The target was 4a-hydroxytetrahydrobiopterin dehydratase from Bacteroidota.

Target sequence: MWSETNNKLERTFEFKDFKESIAFIQLVAFAAEKMDHHPEIYNLYNKVELKLCTHSAGDTITAKDKKLAAEIDVIYDGHFNNGK

Starting antibody Fv, numbered sequentially along each chain: VH: QVQLLESGGKLVKPGGSLRLSCAASGFKIKRYELIWIRQAPGKGLEWISYIYQGGGLIIYADSLMGRFTISRDNAKNSLYLQMNSLRTEDTAVYYCARAALQFSSSFGFNDAIAHWGQGTLVTVSS VL: DIVMTQSPLSLPVTPGEPASISCRSSQSLLDSDGYASLEWYLQKPGQSPQLLIYLNSNRFSGVPDRFSGSGSGTDFTLKISRVEAEDAGVYYCMQSFFKTSTFGGGTKVEIK

Structure prediction before any mutation:
């Protein structure tokens, strides 16, 4: 579930192990490059925290952030989520 | 044919609660952004809330002050709006809507509203 | 929230004449890619709203080419080159650039 915190969309994802968290980050990177819109990424072992905002709009949430969150959720649900 | 059909609008007293339903047909709601918009009698359109196709993102207009809750049931292909602490100012026709199809990279990003339901009237009056 | 201001509030038009509706945003709607996330809707009497224009200047499917949108940043215009009787109704602009969307107050187009 994405939450709004400090003018950003944030979500933490948990994975089976480190290699799956890294694979997820790589898939997110492809989506971000395609959109030319990039998240903050934090990874600790099997956890990935993503934060989304639009700096050119004054460090706030825009439609680009909402759509990148969409693509990220599709990636997670399609490759890593056990139907939850 | 894409259709959205709202129901549950009725007369309620101030301070009451009401749950609106929106039955979707011709598409799977899980795959689309869904929106509630309202229109007070004789007034303009007001965007209220948005629920995201991935299921993880919900956004409300600041004017609601936490009184309304959007939700969906993918198995029933239905969208809901739970309205609490109703005020006379909440009297309106409530529209269920679907955002346009997902964007190609050549058109930028927006939440244009391509498909609208017929609306359901909520009257808040003592 | 972003304020969207429309003018005029009411616009009586003779059939066959042009019409122009103005919409102003309290903040820029222009993204880094040069697109402006501004939509136009028409609500005919007794009907639900319908999408006319998205991303400032793109006509939605089935919308006649007499409708055109233009503008940049904060100032936007919807033009109808030759108004027809079926164009009567209330026109709304909406910004969809920020996390919440907001509508303008509406412009009622009346056929005289």
């Amino acid at each position: 579930m994405w939450s709004e915190t400090n003018n950003k969309l944030e979500r933490t994802f948990e994975f089976k192990d480190f290699k799956e968290s890294i694979a997820f980050i790589q898939l997110v990177a492809f989506a971000a490059e395609k959109m030319d819109h990039h998240p903050e990424i934090y990874n600790l072992y099997n956890k990935v925290e993503l934060k989304l905002c639009t700096h050119s709009a004054g460090d706030t949430i825009t439609a680009k952030d909402k759509k990148l969150a969409a693509e990220i959720d599709v990636i997670y649900d399609g490759h890593f989520n056990n139907g939850k | 044919q894409v259709q959205l059909l709202e129901s549950g609008g009725k007369l309620v007293k101030p301070g009451g609660s009401l749950r609106l339903s929106c039955a979707a047909s011709g598409f799977k709601i899980k795959r689309y952004e869904l929106i509630w918009i309202r229109q007070a009698p004789g007034k303009g359109l007001e965007w209220i809330s948005y629920i995201y196709q991935g299921g993880g993102l919900i956004i409300y207009a600041d004017s609601l002050m936490g009184r309304f809750t959007i939700s969906r049931d993918n198995a029933k292909n239905s969208l809901y709006l739970q309205m609490n602490s109703l005020r006379t100012e909440d009297t309106a026709v409530y529209y269920c809507a679907r955002a346009a199809l997902q964007f190609s990279s050549s058109f930028g990003f927006n939440d244009a509203i391509a498909h609208w339901g017929q609306g359901t009237l909520v009257t808040v009056s003592s | 929230d972003i304020v969207m201001t429309q003018s005029p509030l009411s616009l009586p038009v003779t059939p066959g004449e042009p019409a122009s509706i103005s919409c102003r945003s309290s903040q820029s709607l222009l993204d880094s890619d040069g697109y402006a996330s501004l939509e136009w809707y028409l609500q005919k009497p007794g009907q639900s709203p319908q999408l006319l224009i998205y991303l400032n200047s793109n006509r939605f499917s089935g919308v006649p080419d007499r409708f055109s949108g233009s503008g940049s940043g904060t100032d936007f215009t919807l033009k109808i080159s030759r108004v027809e009787a079926e164009d009567a109704g209330v026109y709304y602009c909406m910004q969809s650039f920020f996390k919440t969307s907001t509508f303008g107050g509406g412009t009622k187009v009346e056929i005289k």

The structures and binding effects described here, however plausible, were computed and not measured.

## Mutant 1

Swapping VH E33D and F103H together with VL S96L and F98N made predicted binding far weaker than in the starting design, the initial reference. VH E33 had formed a salt bridge with target K67, and VL F98 had rested against target T60. Shortening the acid and removing the ring may have cost both, but the mutant could not be docked reliably.

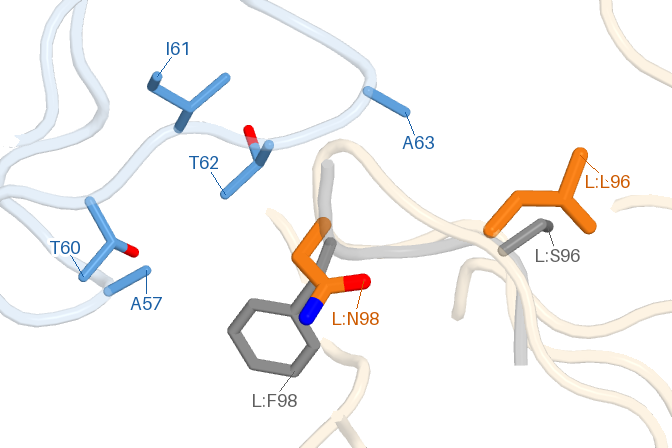
VL F98N and S96L near target T60 and A63, with old side chains gray, new ones orange and target residues blue. Each close-up shows one of several predicted models, with close polar atoms joined by dashes; some don't hold up in repeat predictions, and the text doesn't count them.

## Mutant 2

VH Y52F and I58L were predicted to be neutral, leaving the reference unchanged. Without its hydroxyl, VH 52 lost a hydrogen bond to the target A70 backbone, but the ring now lay against target W2, A69 and A70, perhaps an even trade. VH L58 gave up only a faint contact with target M1.

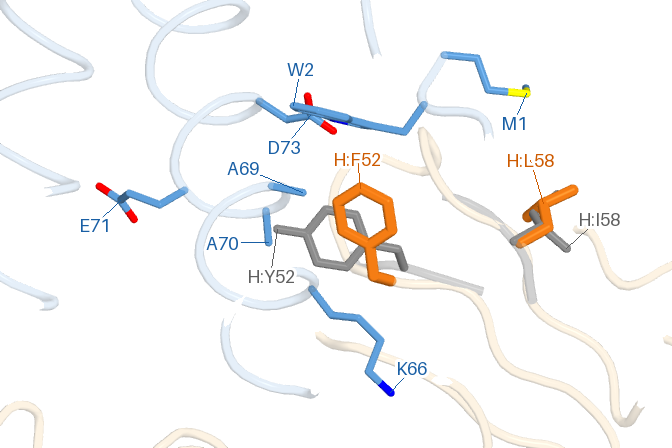
VH Y52F and I58L near target M1, W2, A69 and A70.

## Mutant 3

With VH A99D and VL K99F, predicted binding fell sharply. No dependable complex emerged. Phenylalanine could not keep the salt bridge from VL K99 to target E4. VH A99 had made no stable target contact, so any harm from an acid there may have come through the shape of CDR-H3.

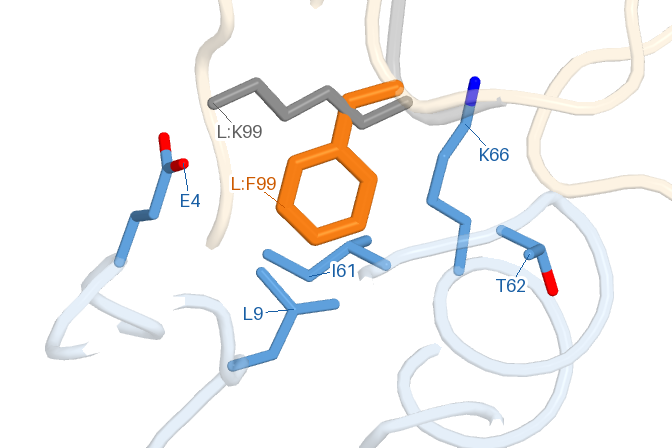
VL K99F, overlaid on the reference pose, near target E4, I61 and K66.

## Mutant 4

The pair VH F103I and D111Y was predicted to be strongly deleterious. VH D111 had formed salt bridges with target K66 and K67, which tyrosine cannot do, while VH F103 had no lasting contact. Losing the acid seemed the likelier cause, though the mutant's placement was too uncertain to tell.

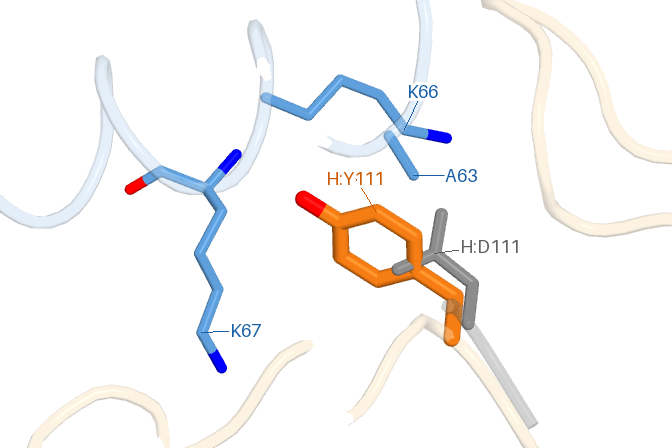
VH D111Y near target A63, K66 and K67.

## Mutant 5

VH G56D and L57A, combined with VL K99R, gave much weaker predicted binding and no trustworthy pose. VH G56 had shared a backbone hydrogen bond with target W2, and VH L57 had nestled against target W2, L9 and K66. The VL swap kept its charge, so a stiffer turn and lost hydrophobic bulk in CDR-H2 were plausible culprits.

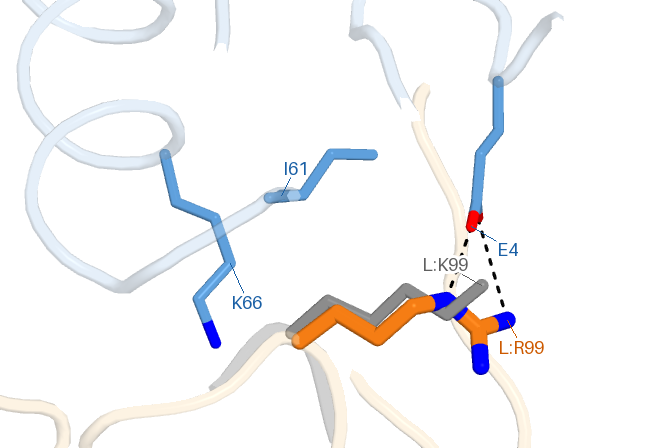
VL K99R near target E4, I61 and K66.

## Mutant 6

VH Q53P and G55R with VL K99L were predicted to be beneficial, and this mutant became the reference. VH R55 made a backbone hydrogen bond with target D77 and reached target K84, while VH P53 merely grazed the helix. VL L99 gave up the salt bridge to target E4 but lay against target E4, I61 and K66. Elsewhere, VH G56 gained a hydrogen bond to target D73 and VH F103 met target A70. The new contacts apparently outweighed the losses, which included the bridge from VH E33 to target K67.

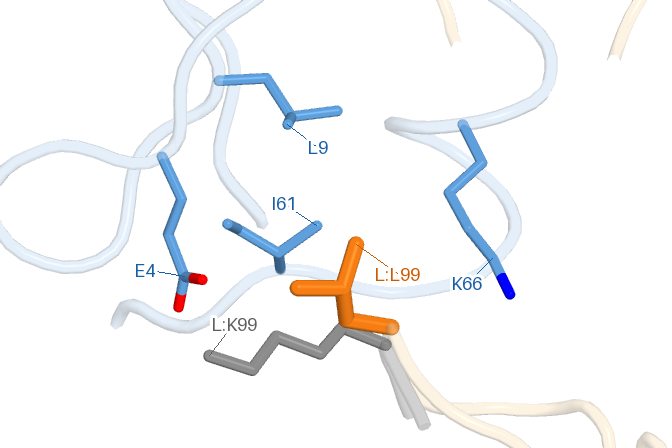
VL K99L near target E4, L9, I61 and K66.

## Mutant 7

Predicted binding grew stronger with VL S37F and F97Y, and both were carried forward. VL F37 reached target A63, which serine had not, plausibly covering a small nonpolar patch. VL Y97 kept its contact with target T62 and its backbone hydrogen bond to target A63.

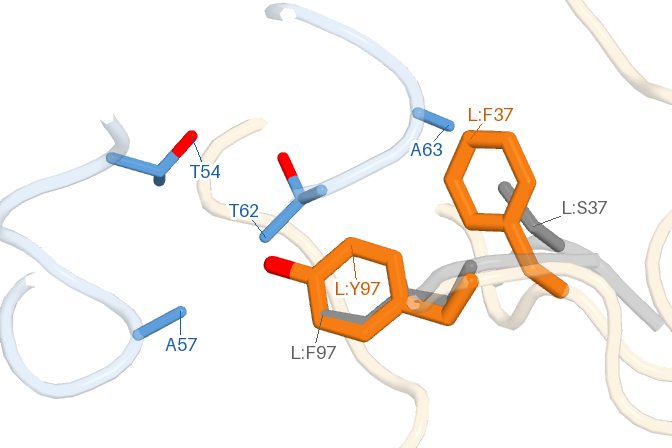
VL F97Y and S37F near target A57, T62 and A63.

## Mutant 8

VH I58Y and VL S96D were predicted to be beneficial and joined the reference. Their own contacts changed little: VH Y58 still leaned on target M1, and VL D96 only brushed target A63 and K66. An acid might suit that lysine-rich helix, but the visible gain lay elsewhere, in a salt bridge from VH R55 to target D77.

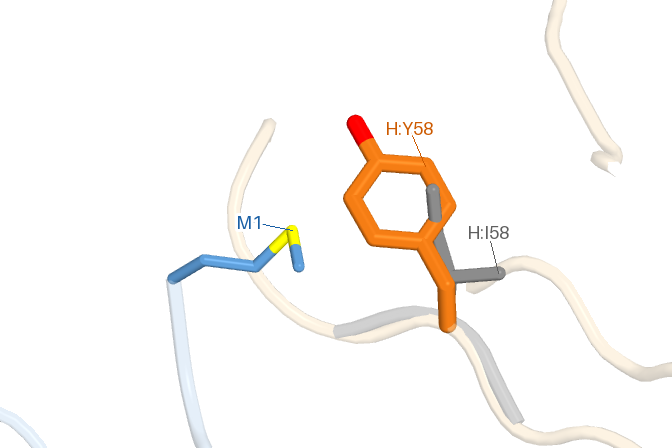
VH I58Y beside target M1.

## Mutant 9

VH Y58K and Q102D weakened predicted binding. Lysine lost the contact with target M1, whose nonpolar side chain probably suited a ring better than a charge. VH 102 held no stable target contact before or after, so its share was unclear.

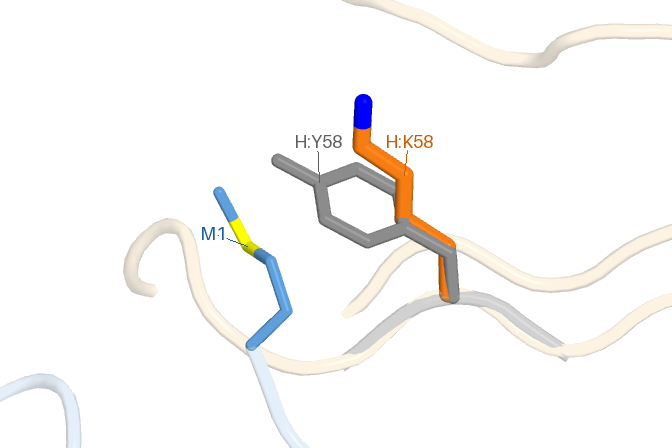
VH Y58K beside target M1.

## Mutant 10

The swaps VL D31N and L99T were predicted to be highly deleterious. The shorter threonine still met target I61 but no longer packed against target E4 or K66. VL N31 skimmed target K64 as before, now without a complementary charge. VL S32 also lost its hydrogen bond to that lysine, and VH R55 its salt bridge to target D77.

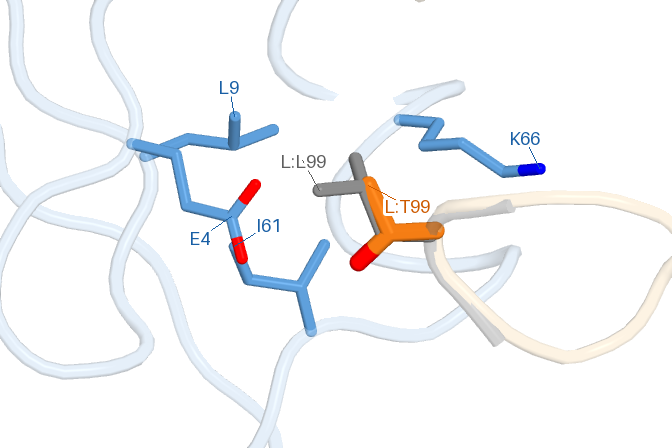
VL L99T near target E4, L9, I61 and K66.

## Mutant 11

Predicted binding was weaker with VH G54M and R55N. Methionine settled against target D73 and D77, but asparagine dropped the arginine's salt bridge and hydrogen bond to target D77. VH G56 and L57 also lost their hydrogen bonds to target D73. New CDR-H3 contacts apparently did not make up for the loosened CDR-H2.

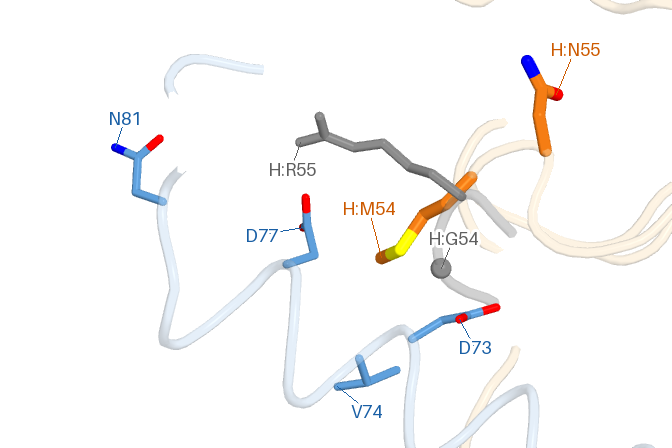
VH R55N and G54M near target D73, V74 and D77.

## Mutant 12

VH G54E, F103Y and G108E together weakened predicted binding greatly. VH E54 put a negative charge beside target D77, a likely repulsion. The pose shifted, and VH R55 lost its bonds to that aspartate. VH Y103 kept target A70 but let go of target K67 and E71, while VH E108 found no stable partner.

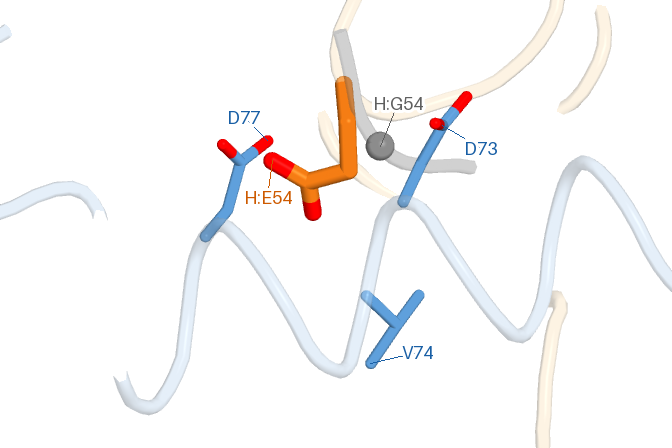
VH G54E near target D73, V74 and D77.

## Mutant 13

Combining VH Y52S, S104A and F107E with VL F98P was predicted to be severely deleterious. VH S52 gained a hydrogen bond to target D73 but lacked the ring that had covered target K66 and A70. VL P98 lost both the packing against target T60 and the backbone hydrogen bond to target K66. These losses probably mattered more than the CDR-H3 swaps, which removed only glancing contacts.

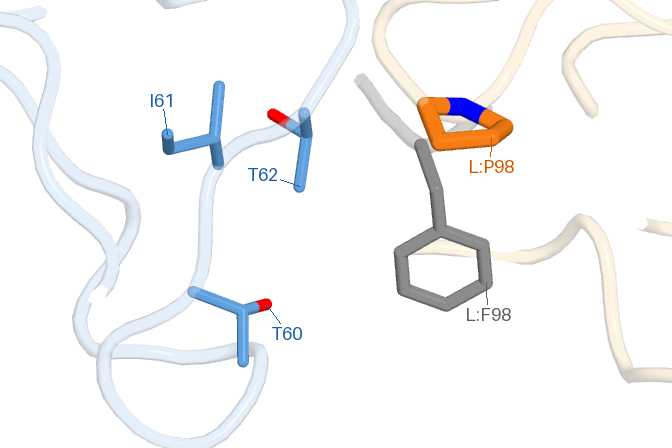
VL F98P near target T60, I61 and T62.

## Mutant 14

VH P53I, F103L and F109M with VL Y97P left predicted binding far weaker, with no credible pose. Three rings were removed: VH F103 from target K67, A70 and E71, VH F109 from target M35 and K64, and VL Y97 from target A57 and T62. Proline, lacking an amide hydrogen, may also have disrupted the backbone pairing of VL 97 with target A63.

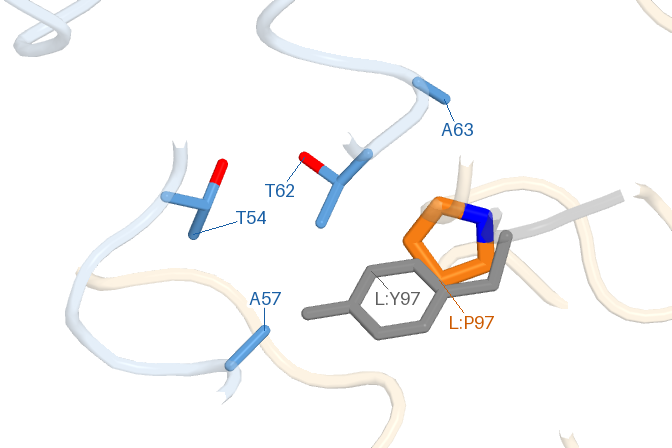
VL Y97P near target A57, T62 and A63.

## Mutant 15

VH R55G, VL F37S and VL L99K, all returns to starting residues, were predicted to be deleterious. VL K99 recovered its salt bridge to target E4 but stopped packing against target K66. VH G55 lost target D77 and VL S37 lost target A63. The restored ion pair seemingly could not pay for these losses.

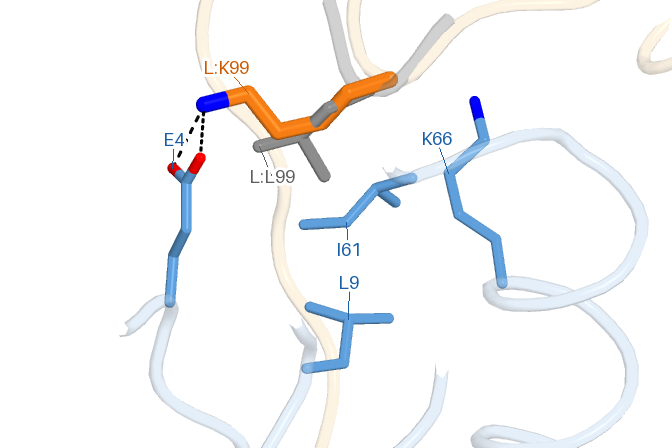
VL L99K near target E4, L9, I61 and K66.

## Mutant 16

With VH G54H and VL L99Q, predicted binding was much weaker. Glutamine kept the backbone hydrogen bonds of VL 99 but no longer lay against target K66. Histidine made only slight contact, yet its neighbors VH R55, G56 and L57 lost backbone hydrogen bonds to target D77 and D73, suggesting that the turn needed the small, flexible glycine.

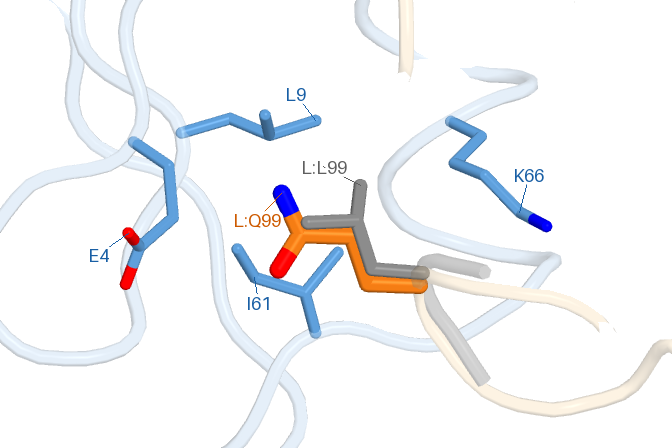
VL L99Q near target E4, L9, I61 and K66.

## Mutant 17

VH E33V, F107P and G108E with VL F98Y were predicted to be beneficial, giving a new reference. VH S106, P107 and F109 all gained backbone hydrogen bonds to target K67, and VH S105 met target M35, as if proline had set CDR-H3 in a better shape. VH E108 only grazed target K67, and VH 33 was already out of contact. VL Y98 kept the phenylalanine's interactions with target T60 and K66. No swap could be credited alone.

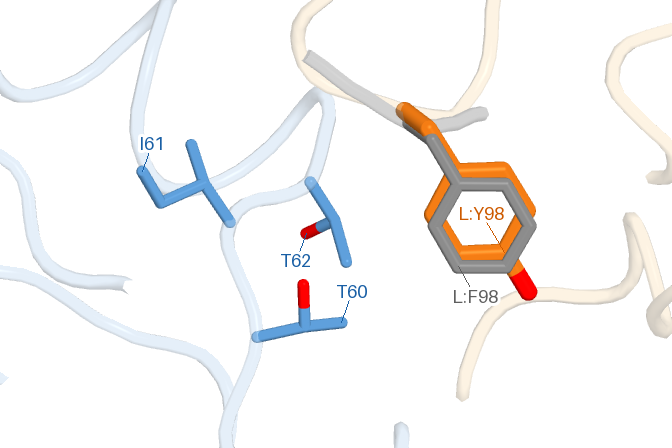
VL F98Y near target T60, I61 and T62.

## What the predictions favored

Mutant 17 was the best design overall, with a confidently modelled interface and far stronger predicted binding than the start.

Final sequence: VH: QVQLLESGGKLVKPGGSLRLSCAASGFKIKRYVLIWIRQAPGKGLEWISYIYPGRGLYIYADSLMGRFTISRDNAKNSLYLQMNSLRTEDTAVYYCARAALQFSSSPEFNDAIAHWGQGTLVTVSS VL: DIVMTQSPLSLPVTPGEPASISCRSSQSLLDSDGYAFLEWYLQKPGQSPQLLIYLNSNRFSGVPDRFSGSGSGTDFTLKISRVEAEDAGVYYCMQDYYLTSTFGGGTKVEIK

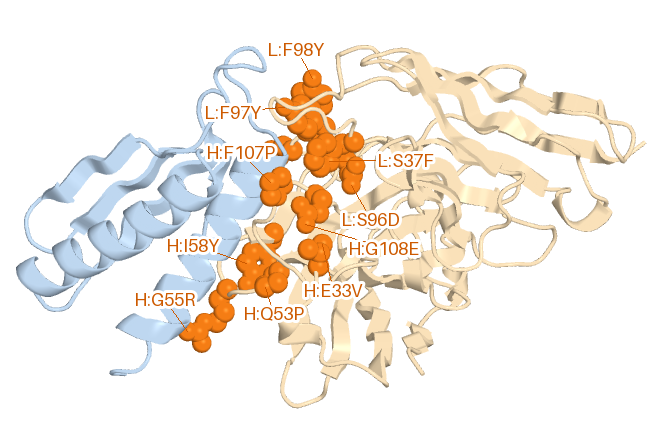
The final complex, with the target pale blue, the binder pale orange and side chains that differ from the start as orange spheres.

The predictions favored a binder built around target K64, K66 and K67. Acids at VL 33 and VH 111 paired with the first two, and the CDR-H3 backbone engaged the third. Along target T60 to A63, they favored aromatics at VL 37, 97 and 98 and leucine at VL 99, with backbone hydrogen bonds from CDR-L3 preserved.

In CDR-H2, the preferred residues were an aromatic at VH 52 over target A70, arginine at VH 55 facing target D77, leucine at VH 57 against target W2 and L9, and tyrosine at VH 58 beside target M1. Rings also stayed at VH 103 and 109.

Mutants fared worse in the predictions when they replaced glycine at VH 54 or 56, removed the acid at VH 111, or put proline at VL 97 or 98 or a polar residue in place of VL L99. Since swaps always came in groups, each of these preferences remained an inference.